Designing an antibody Fv against the phosphocarrier protein HPr

The site on HPr from Planctomycetaceae posed a problem of mixed charge. Its beta strands presented arginines alongside a glutamate and glutamines, bordered by the amino terminus and a short polar loop. Such groups are well solvated, and a binder that covers them has to replace the hydrogen bonds they give up to water. All structures and binding effects described here were computed, not measured.

Target sequence: MLRRQVTVNMVEGLHVRPISMIVEVVNDNGCFVQIRYGNKQVEANSQLNLMLLAAPQGSELELLAEGEGAEQVLDHLENLFLTNFEVEGTTESEQVI

Starting Fv: VH: DVQLQESGPGLVKPSQSLSLTCTVTGYSLTKDIEVNWIRQFPGNKLEWMGYILLEGFTTYNPSLKSRISITRDTSKNQFFLQLNSVTTEDTATYYCAIKDGKRYYWGQGTLVTVSA VL: DIVLTQSPTIMSVSPGEKVTLTCSASSSVSTTYFYWYQQKPGSSPKVWIYSTSNLASGVPARFSGSGSGTSYSLTISSMEAEDAASYFCLQDNMVPFTFGGGTKLELK

Predicted complex (target, then binder):
């Protein structure tokens, strides 16, 4: 099991849209992924479980992955957090951050 | 002011179970902590054994997973280690340690000798 | 498993000399999850440096830490008698969490 620290920078916190994107990335991979916030740790393949974290802006989360491809899935998820879950061609290509 | 104290039998016979208690005082057990068990062998090699979260989620060293159990009683601020089917190779000083964010707080350790 | 290798096992240093202790990892470790511990005989290990470069409370300013990826170091700018101890690196990035074998730092 590999772990990676990320920060919730989105103004709305870890809300429905970022959560949907996380679930999609996790379900596209064959490894086991969990997300921890404080003393809560949930599987990252479930929209409902991720919403139960209720992580506001500024929260530090821990991403955990086990299995083949764990490093790659954590790199992908970490990059989504770093870019505030903004899709290519809409924000990154035009934005001044 | 945080203090961790390990306690339990100092001598265990081979094939029996090793049971230790970690008592925490002077610390408000709140979010984002891991309570770890770590042992130090003769010759000073350190081995991480596992941790428990306050909600009871555990993560174990794969080398020990068939023999180890970590539990807690949050009402007493106590954490427990059980290691089954011990051999003389399990002779070590056993520590509990709290990770709170990026910082660790260690107990004083307790020596457990496994001998016939 | 991430194997942490510390070499040499024993290092003898004269007072006032610069000391560099190294820790090599068999695969990459995030700087967030890399630690140095100091241990004196009869005592438990103490966190000395956390997250690669942050000094724990009470650690003298002559200590520093650096590194990334697979190569990490602890530096003492000028050796003092009280610095004689064993030093261990730790990674808590990948389960199982692992320690280096330690370097015993002795005063010449």
């Amino acid at each position: 099991m590999l772990r990676r620290q990320v920060t919730v920078n989105m103004v709305e916190g870890l809300h429905v849209r970022p959560i949907s994107m996380i679930v999609e990335v996790v379900n596209d991979n064959g490894c086991f992924v969990q997300i921890r916030y404080g003393n809560k740790q949930v599987e990252a393949n479930s929209q409902l479980n991720l919403m139960l974290l209720a992580a506001p802006q500024g929260s530090e989360l821990e991403l955990l992955a086990e299995g083949e491809g764990a490093e790659q899935v954590l790199d992908h998820l970490e990059n989504l957090f770093l870019t505030n879950f903004e899709v290519e061609g809409t924000t990154e290509s035009e934005q001044v951050i | 002011d945080v203090q961790l104290q390990e306690s339990g039998p100092g001598l265990v016979k081979p094939s029996q179970s090793l049971s230790l208690t970690c008592t925490v005082t002077g610390y408000s057990l709140t979010k984002d902590i891991e309570v770890n068990w770590i042992r130090q062998f003769p010759g000073n090699k350190l081995e991480w054994m596992g941790y428990i979260l306050l909600e009871g989620f555990t993560t174990y060293n794969p080398s020990l997973k068939s023999r180890i159990s970590i539990t807690r009683d949050t009402s007493k601020n106590q954490f427990f280690l059980q290691l089954n089917s011990v051999t003389t190779e399990d002779t070590a000083t056993y520590y509990c340690a709290i990770k709170d964010g990026k910082r660790y707080y260690w107990g004083q350790g307790t020596l457990v000798t496994v001998s016939a | 498993d991430i194997v942490l290798t510390q070499s040499p096992t024993i290092m003898s240093v004269s007072p006032g000399e610069k000391v560099t202790l190294t820790c090599s990892a068999s695969s990459s470790v995030s700087t967030t999850y890399f630690y140095w511990y100091q241990q004196k005989p009869g005592s438990s290990p103490k966190v000395w440096i956390y997250s690669t470069s942050n000094l724990a409370s009470g650690v003298p300013a002559r200590f520093s830490g650096s590194g990334s990826g697979t190569s990490y170091s602890l530096t003492i700018s000028s050796m003092e008698a009280e610095d004689a101890a064993s030093y261990f690196c730790l990674q808590d990035n990948m389960v199982p969490f692992t320690f280096g074998g330690g370097t015993k730092l002795e005063l010449k």

Numbering ran sequentially along each chain. At the start, the heavy chain lay against target Arg36 and the stretch from Gly38 to Gln41, while the light chain followed target Met1 through Gln5. Both chains reached target Arg3. Each design was compared with the parent sequence, meaning the best one found up to that point.

The first design was heavy-chain E34D + light-chain Y33N. Glu34 had formed salt bridges with target Arg3 and Arg36, while Tyr33 had rested against target Arg3 and Arg4 and hydrogen-bonded to Glu62 and the Gln5 backbone. As a variant of the parent sequence, this was predicted to be a far weaker binder and was dropped. No reliable binding geometry emerged. Both shorter side chains may have fallen short of their partners, although their effects could not be separated.

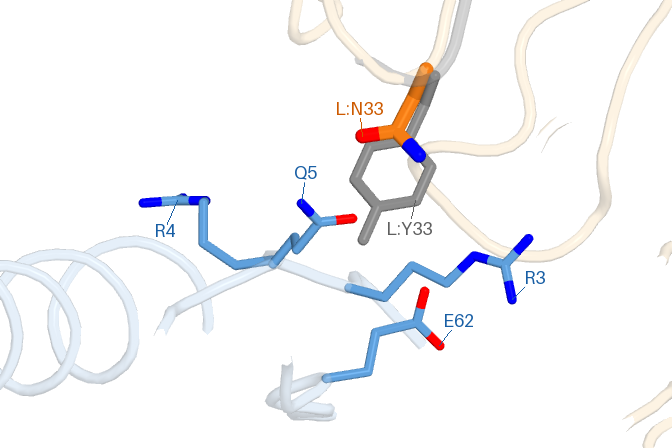
Light-chain Y33N laid onto the parent's pose, with the old side chain gray, the new one orange, and target Arg3, Arg4, Gln5 and Glu62 blue. The close-ups each come from a single predicted structure, whose polar contacts are dashed; some don't hold up in repeat predictions, and the text doesn't count them.

The binder was next changed by light-chain N93Y+V95F. Asn93 had hydrogen-bonded to the target Arg3 backbone through both its side chain and its main chain, and Val95 had lain against target Met1 with a hydrogen bond between their backbones. What followed was a large predicted impairment, and the pair was discarded. The complex could not be modelled with confidence. Aromatic rings may have been too bulky for such close backbone pairing.

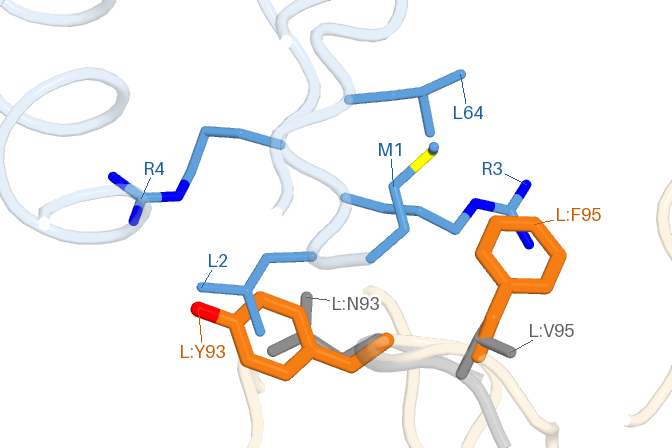
Light-chain N93Y+V95F with target Met1, Leu2, Arg3, Arg4 and Leu64.

Heavy-chain E55L + light-chain D92Y replaced two acidic residues. Glu55 had touched target Asn39, and Asp92 had held target Arg3 by a salt bridge and a backbone hydrogen bond. The pair greatly weakened the modelled interaction and was not kept. The Fv had no convincing placement. Removing a countercharge for Arg3 was a plausible cause, but the heavy-chain substitution could also have contributed.

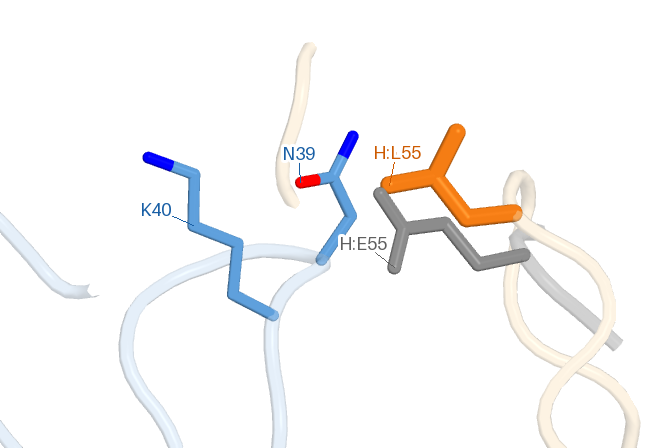
Heavy-chain E55L beside target Asn39 and Lys40.

Light-chain N93V was tried alone, removing the amide that had bonded to the target Arg3 backbone. This variant was computed to be a much weaker binder than the parent sequence, which was retained. Its contacts could not be assigned reliably. Valine has no side-chain hydrogen-bonding group, and its branching may also have disturbed the loop conformation that paired with the target strand.

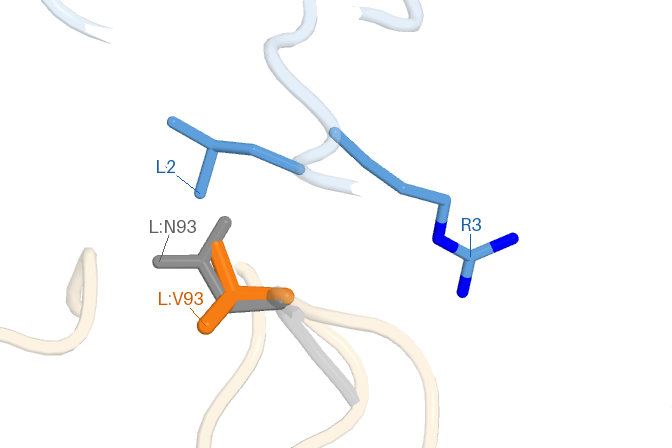
Light-chain N93V with target Leu2 and Arg3.

Heavy-chain L53S + light-chain D92E shrank the leucine lying against target Arg36 and lengthened the acid paired with target Arg3. The predicted consequence was severe impairment, and neither substitution was adopted. No dependable pose was found. Charge was conserved, so the cause may have been a misplaced carboxylate, the loss of nonpolar surface against Arg36, or both.

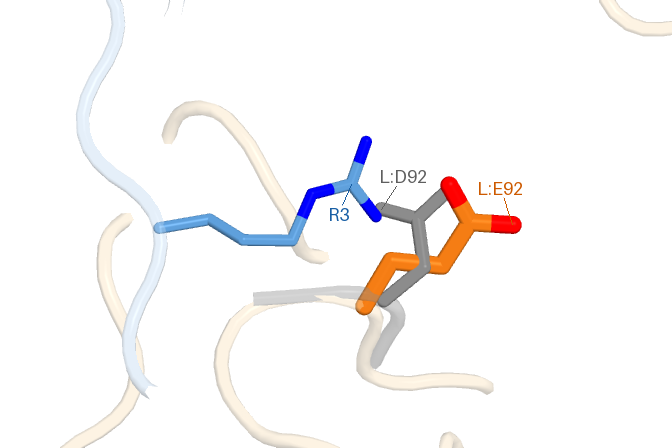
Light-chain D92E beside target Arg3.

In heavy-chain K102N + light-chain Y33R, the lysine had only grazed target Gln5, whereas the tyrosine had engaged target Arg3, Arg4, Gln5 and Glu62. The main finding was a sharply weakened predicted interaction, and the design was set aside. Its bound arrangement remained uncertain. Trading a well-connected ring for a positive charge beside the target arginines seemed the likelier cause, though it was not tested alone.

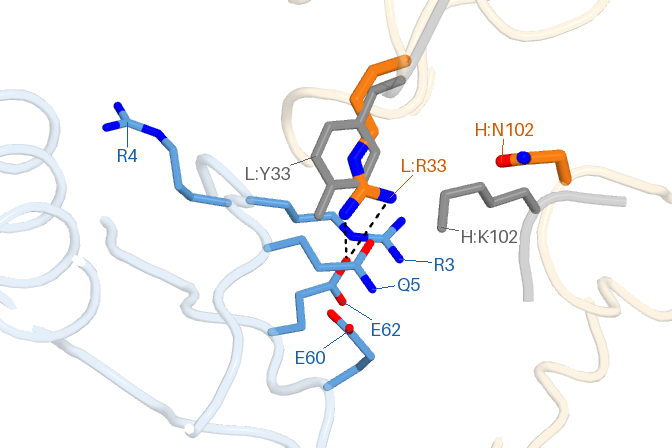
Light-chain Y33R + heavy-chain K102N with target Arg3, Arg4, Gln5, Glu60 and Glu62.

Heavy-chain E55T+D100Q altered the glutamate touching target Asn39 and an aspartate with no lasting target contact. The variant was predicted to be about as effective a binder as the parent sequence, which stayed in place. Thr55 still touched Asn39, and Gln100 found no regular partner. Neither negative charge appeared essential, consistent with neither having formed a salt bridge to the target.

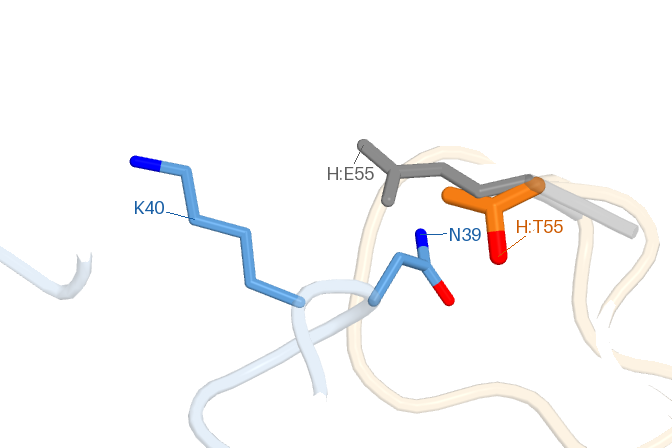
Heavy-chain E55T beside target Asn39 and Lys40.

The binder was then changed by heavy-chain D32P + light-chain V95L. Asp32 had formed a salt bridge with target Arg36 and touched Gly38, while Val95 had paired with target Met1. Predicted binding was impaired, and the design was dropped. Pro32 kept the Gly38 contact without the salt bridge, Leu95 preserved the Met1 contacts, and the backbone of heavy-chain Ile33 gained a hydrogen bond to target Asn39. The lost charge pair, proline's rigidity or leucine's bulk might have contributed, but the contacts did not settle which.

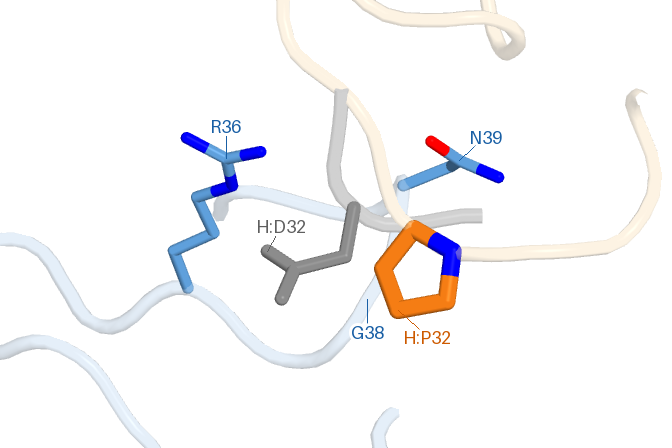
Heavy-chain D32P with target Arg36, Gly38 and Asn39.

Light-chain N93H put an imidazole in place of the amide bonded to the target Arg3 backbone. It greatly weakened the computed interaction and was rejected. No trustworthy complex resulted. Histidine can form hydrogen bonds, so polarity alone seemed insufficient. Taken with the valine and tyrosine designs, this suggested that the position depended on the particular size and geometry of asparagine.

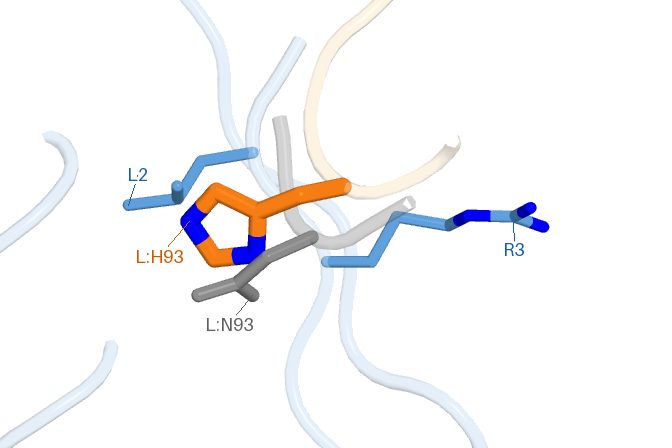
Light-chain N93H with target Leu2 and Arg3.

Light-chain Y33F removed only the hydroxyl from the tyrosine that had lain against target Arg3 and Arg4 and bonded to Glu62 and the Gln5 backbone. The variant was a far weaker predicted binder and was not retained. It could not be placed confidently on the target. Since the ring survived, the hydroxyl's hydrogen bonds were probably important, and the earlier asparagine and arginine had presumably been unable to reproduce them.

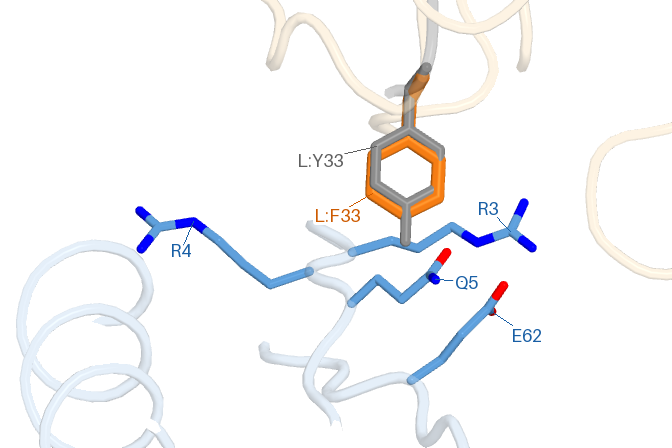
Light-chain Y33F with target Arg3, Arg4, Gln5 and Glu62.

Heavy-chain K31D + light-chain S30R changed two peripheral positions. Lys31 had just brushed target Gly38, and Ser30 had made no persistent contact. What followed was enhanced predicted binding, and this design became the parent sequence. The Asp31 backbone hydrogen-bonded to target Asn39. Arg30 formed a salt bridge with Glu78 on a target helix and lay against target Arg4 despite their like charges, while light-chain Tyr33 gained a bond to the Arg4 backbone. Extending the interface at its edges probably helped, though neither substitution could be credited alone.

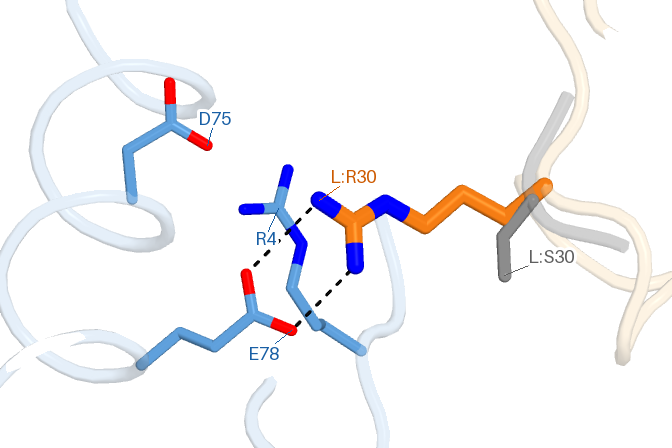
Light-chain S30R with target Arg4, Asp75 and Glu78.

Heavy-chain D32E+L53D was made on this new parent, where Asp32 paired with target Arg36 and touched Gly38, and Leu53 rested on target Arg36 and Asn39. The pair left the predicted interaction about the same and was not carried forward. Glu32 kept only the Gly38 contact, Asp53 merely skimmed target Arg36 and Gln41, and heavy-chain Phe57 lost its packing against Gln41. These losses did not explain the unchanged outcome, though they suggested that the Asp32 salt bridge was dispensable.

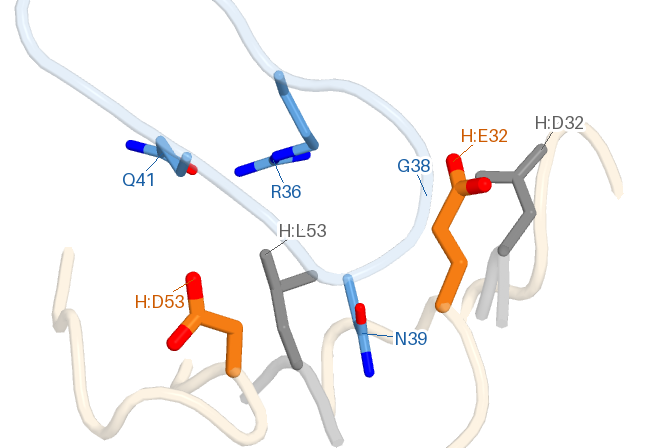
Heavy-chain D32E+L53D with target Arg36, Gly38, Asn39 and Gln41.

Heavy-chain D32G+Y51K removed that same aspartate from target Arg36 and Gly38 and replaced a tyrosine in marginal contact with target Arg3, Arg36 and Gln41. The variant was modelled as a much weaker binder and was discarded. Gly32 made a backbone hydrogen bond to Arg36, Lys51 sat near both arginines, and light-chain Val95 no longer packed against target Met1. Repulsion from the lysine was a reasonable explanation, perhaps compounded by a more flexible loop at the glycine.

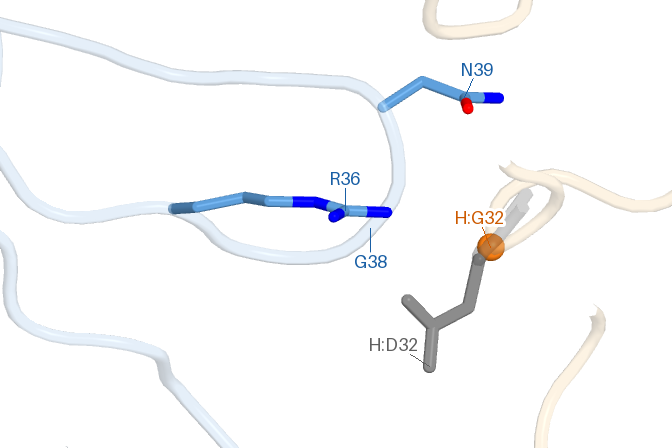
Heavy-chain D32G with target Arg36, Gly38 and Asn39.

The binder was changed by heavy-chain L53I+E55S. Leu53 had contacted target Arg36 and Asn39, and Glu55 had lain against target Asn39 and Lys40. The computed result was an enhancement, making this the parent sequence. Ile53 kept the leucine's partners, Ser55 touched Asn39 and hydrogen-bonded to its backbone, and heavy-chain Asp31 also settled against Asn39. A short hydroxyl side chain may have let the target loop fit more closely, although isoleucine's shape could equally have mattered.

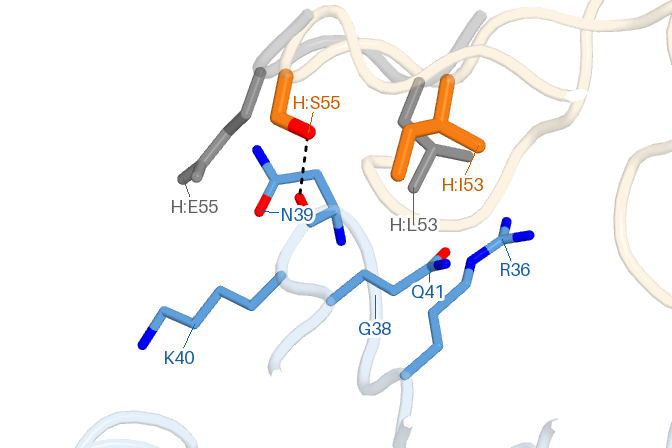
Heavy-chain L53I+E55S with target Arg36, Gly38, Asn39, Lys40 and Gln41.

Heavy-chain I33V trimmed a residue whose backbone had hydrogen-bonded to target Arg36. The substitution strengthened the predicted interaction and was kept. Val33 retained that bond while its neighbours rearranged. Heavy-chain Asp31 gained contact with target Gly38, heavy-chain Asp32 exchanged its salt bridge and Gly38 contact for a backbone hydrogen bond to Arg36, and heavy-chain Glu34 stopped packing against Arg36 but kept its salt bridges. The benefit was probably indirect, with the smaller side chain allowing the loop to reseat.

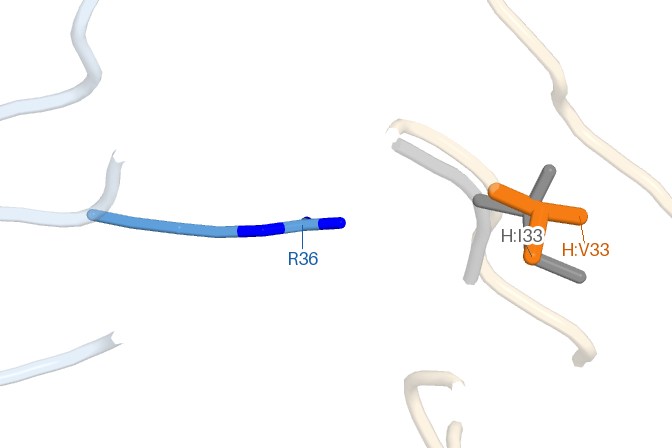
Heavy-chain I33V beside target Arg36.

That design was the best overall, carrying heavy-chain K31D+I33V+L53I+E55S and light-chain S30R. It was predicted to bind far better than the starting Fv, and its interface was modelled with confidence.

Final Fv: VH: DVQLQESGPGLVKPSQSLSLTCTVTGYSLTDDVEVNWIRQFPGNKLEWMGYIILSGFTTYNPSLKSRISITRDTSKNQFFLQLNSVTTEDTATYYCAIKDGKRYYWGQGTLVTVSA VL: DIVLTQSPTIMSVSPGEKVTLTCSASSSVRTTYFYWYQQKPGSSPKVWIYSTSNLASGVPARFSGSGSGTSYSLTISSMEAEDAASYFCLQDNMVPFTFGGGTKLELK

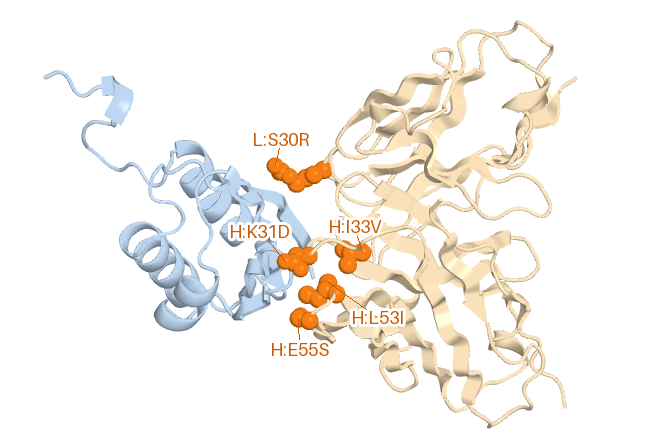
The whole final complex, with the target pale blue, the binder pale orange and the side chains that differ from the start as orange spheres.

The predictions favored preserving the light-chain contacts along the target's first strand. The clearest evidence, from single substitutions, was for tyrosine with its hydroxyl at light-chain 33 and asparagine at light-chain 93. Around them, light-chain Met94, Val95 and Phe97 supplied nonpolar contact with target Met1 through Arg3. Light-chain Asp92 and heavy-chain Glu34 supplied carboxylates for target Arg3, with Glu34 also reaching Arg36. Their lengths appeared to matter, although they were changed only in paired substitutions.

Predicted gains came around this core. Near target Arg36 to Asn39, the favored heavy-chain set was Asp31, Val33, Ile53 and Ser55, compact residues providing close packing and hydrogen bonds involving backbone atoms. At the other edge it included a long, basic light-chain Arg30 reaching target Glu78. Only Val33 was tested alone. The predictions argued against replacing light-chain Tyr33 or Asn93 even with similar residues and, less certainly, against crowding the backbone pairing with aromatic rings or placing a lysine at heavy-chain 51 beside target Arg3 and Arg36.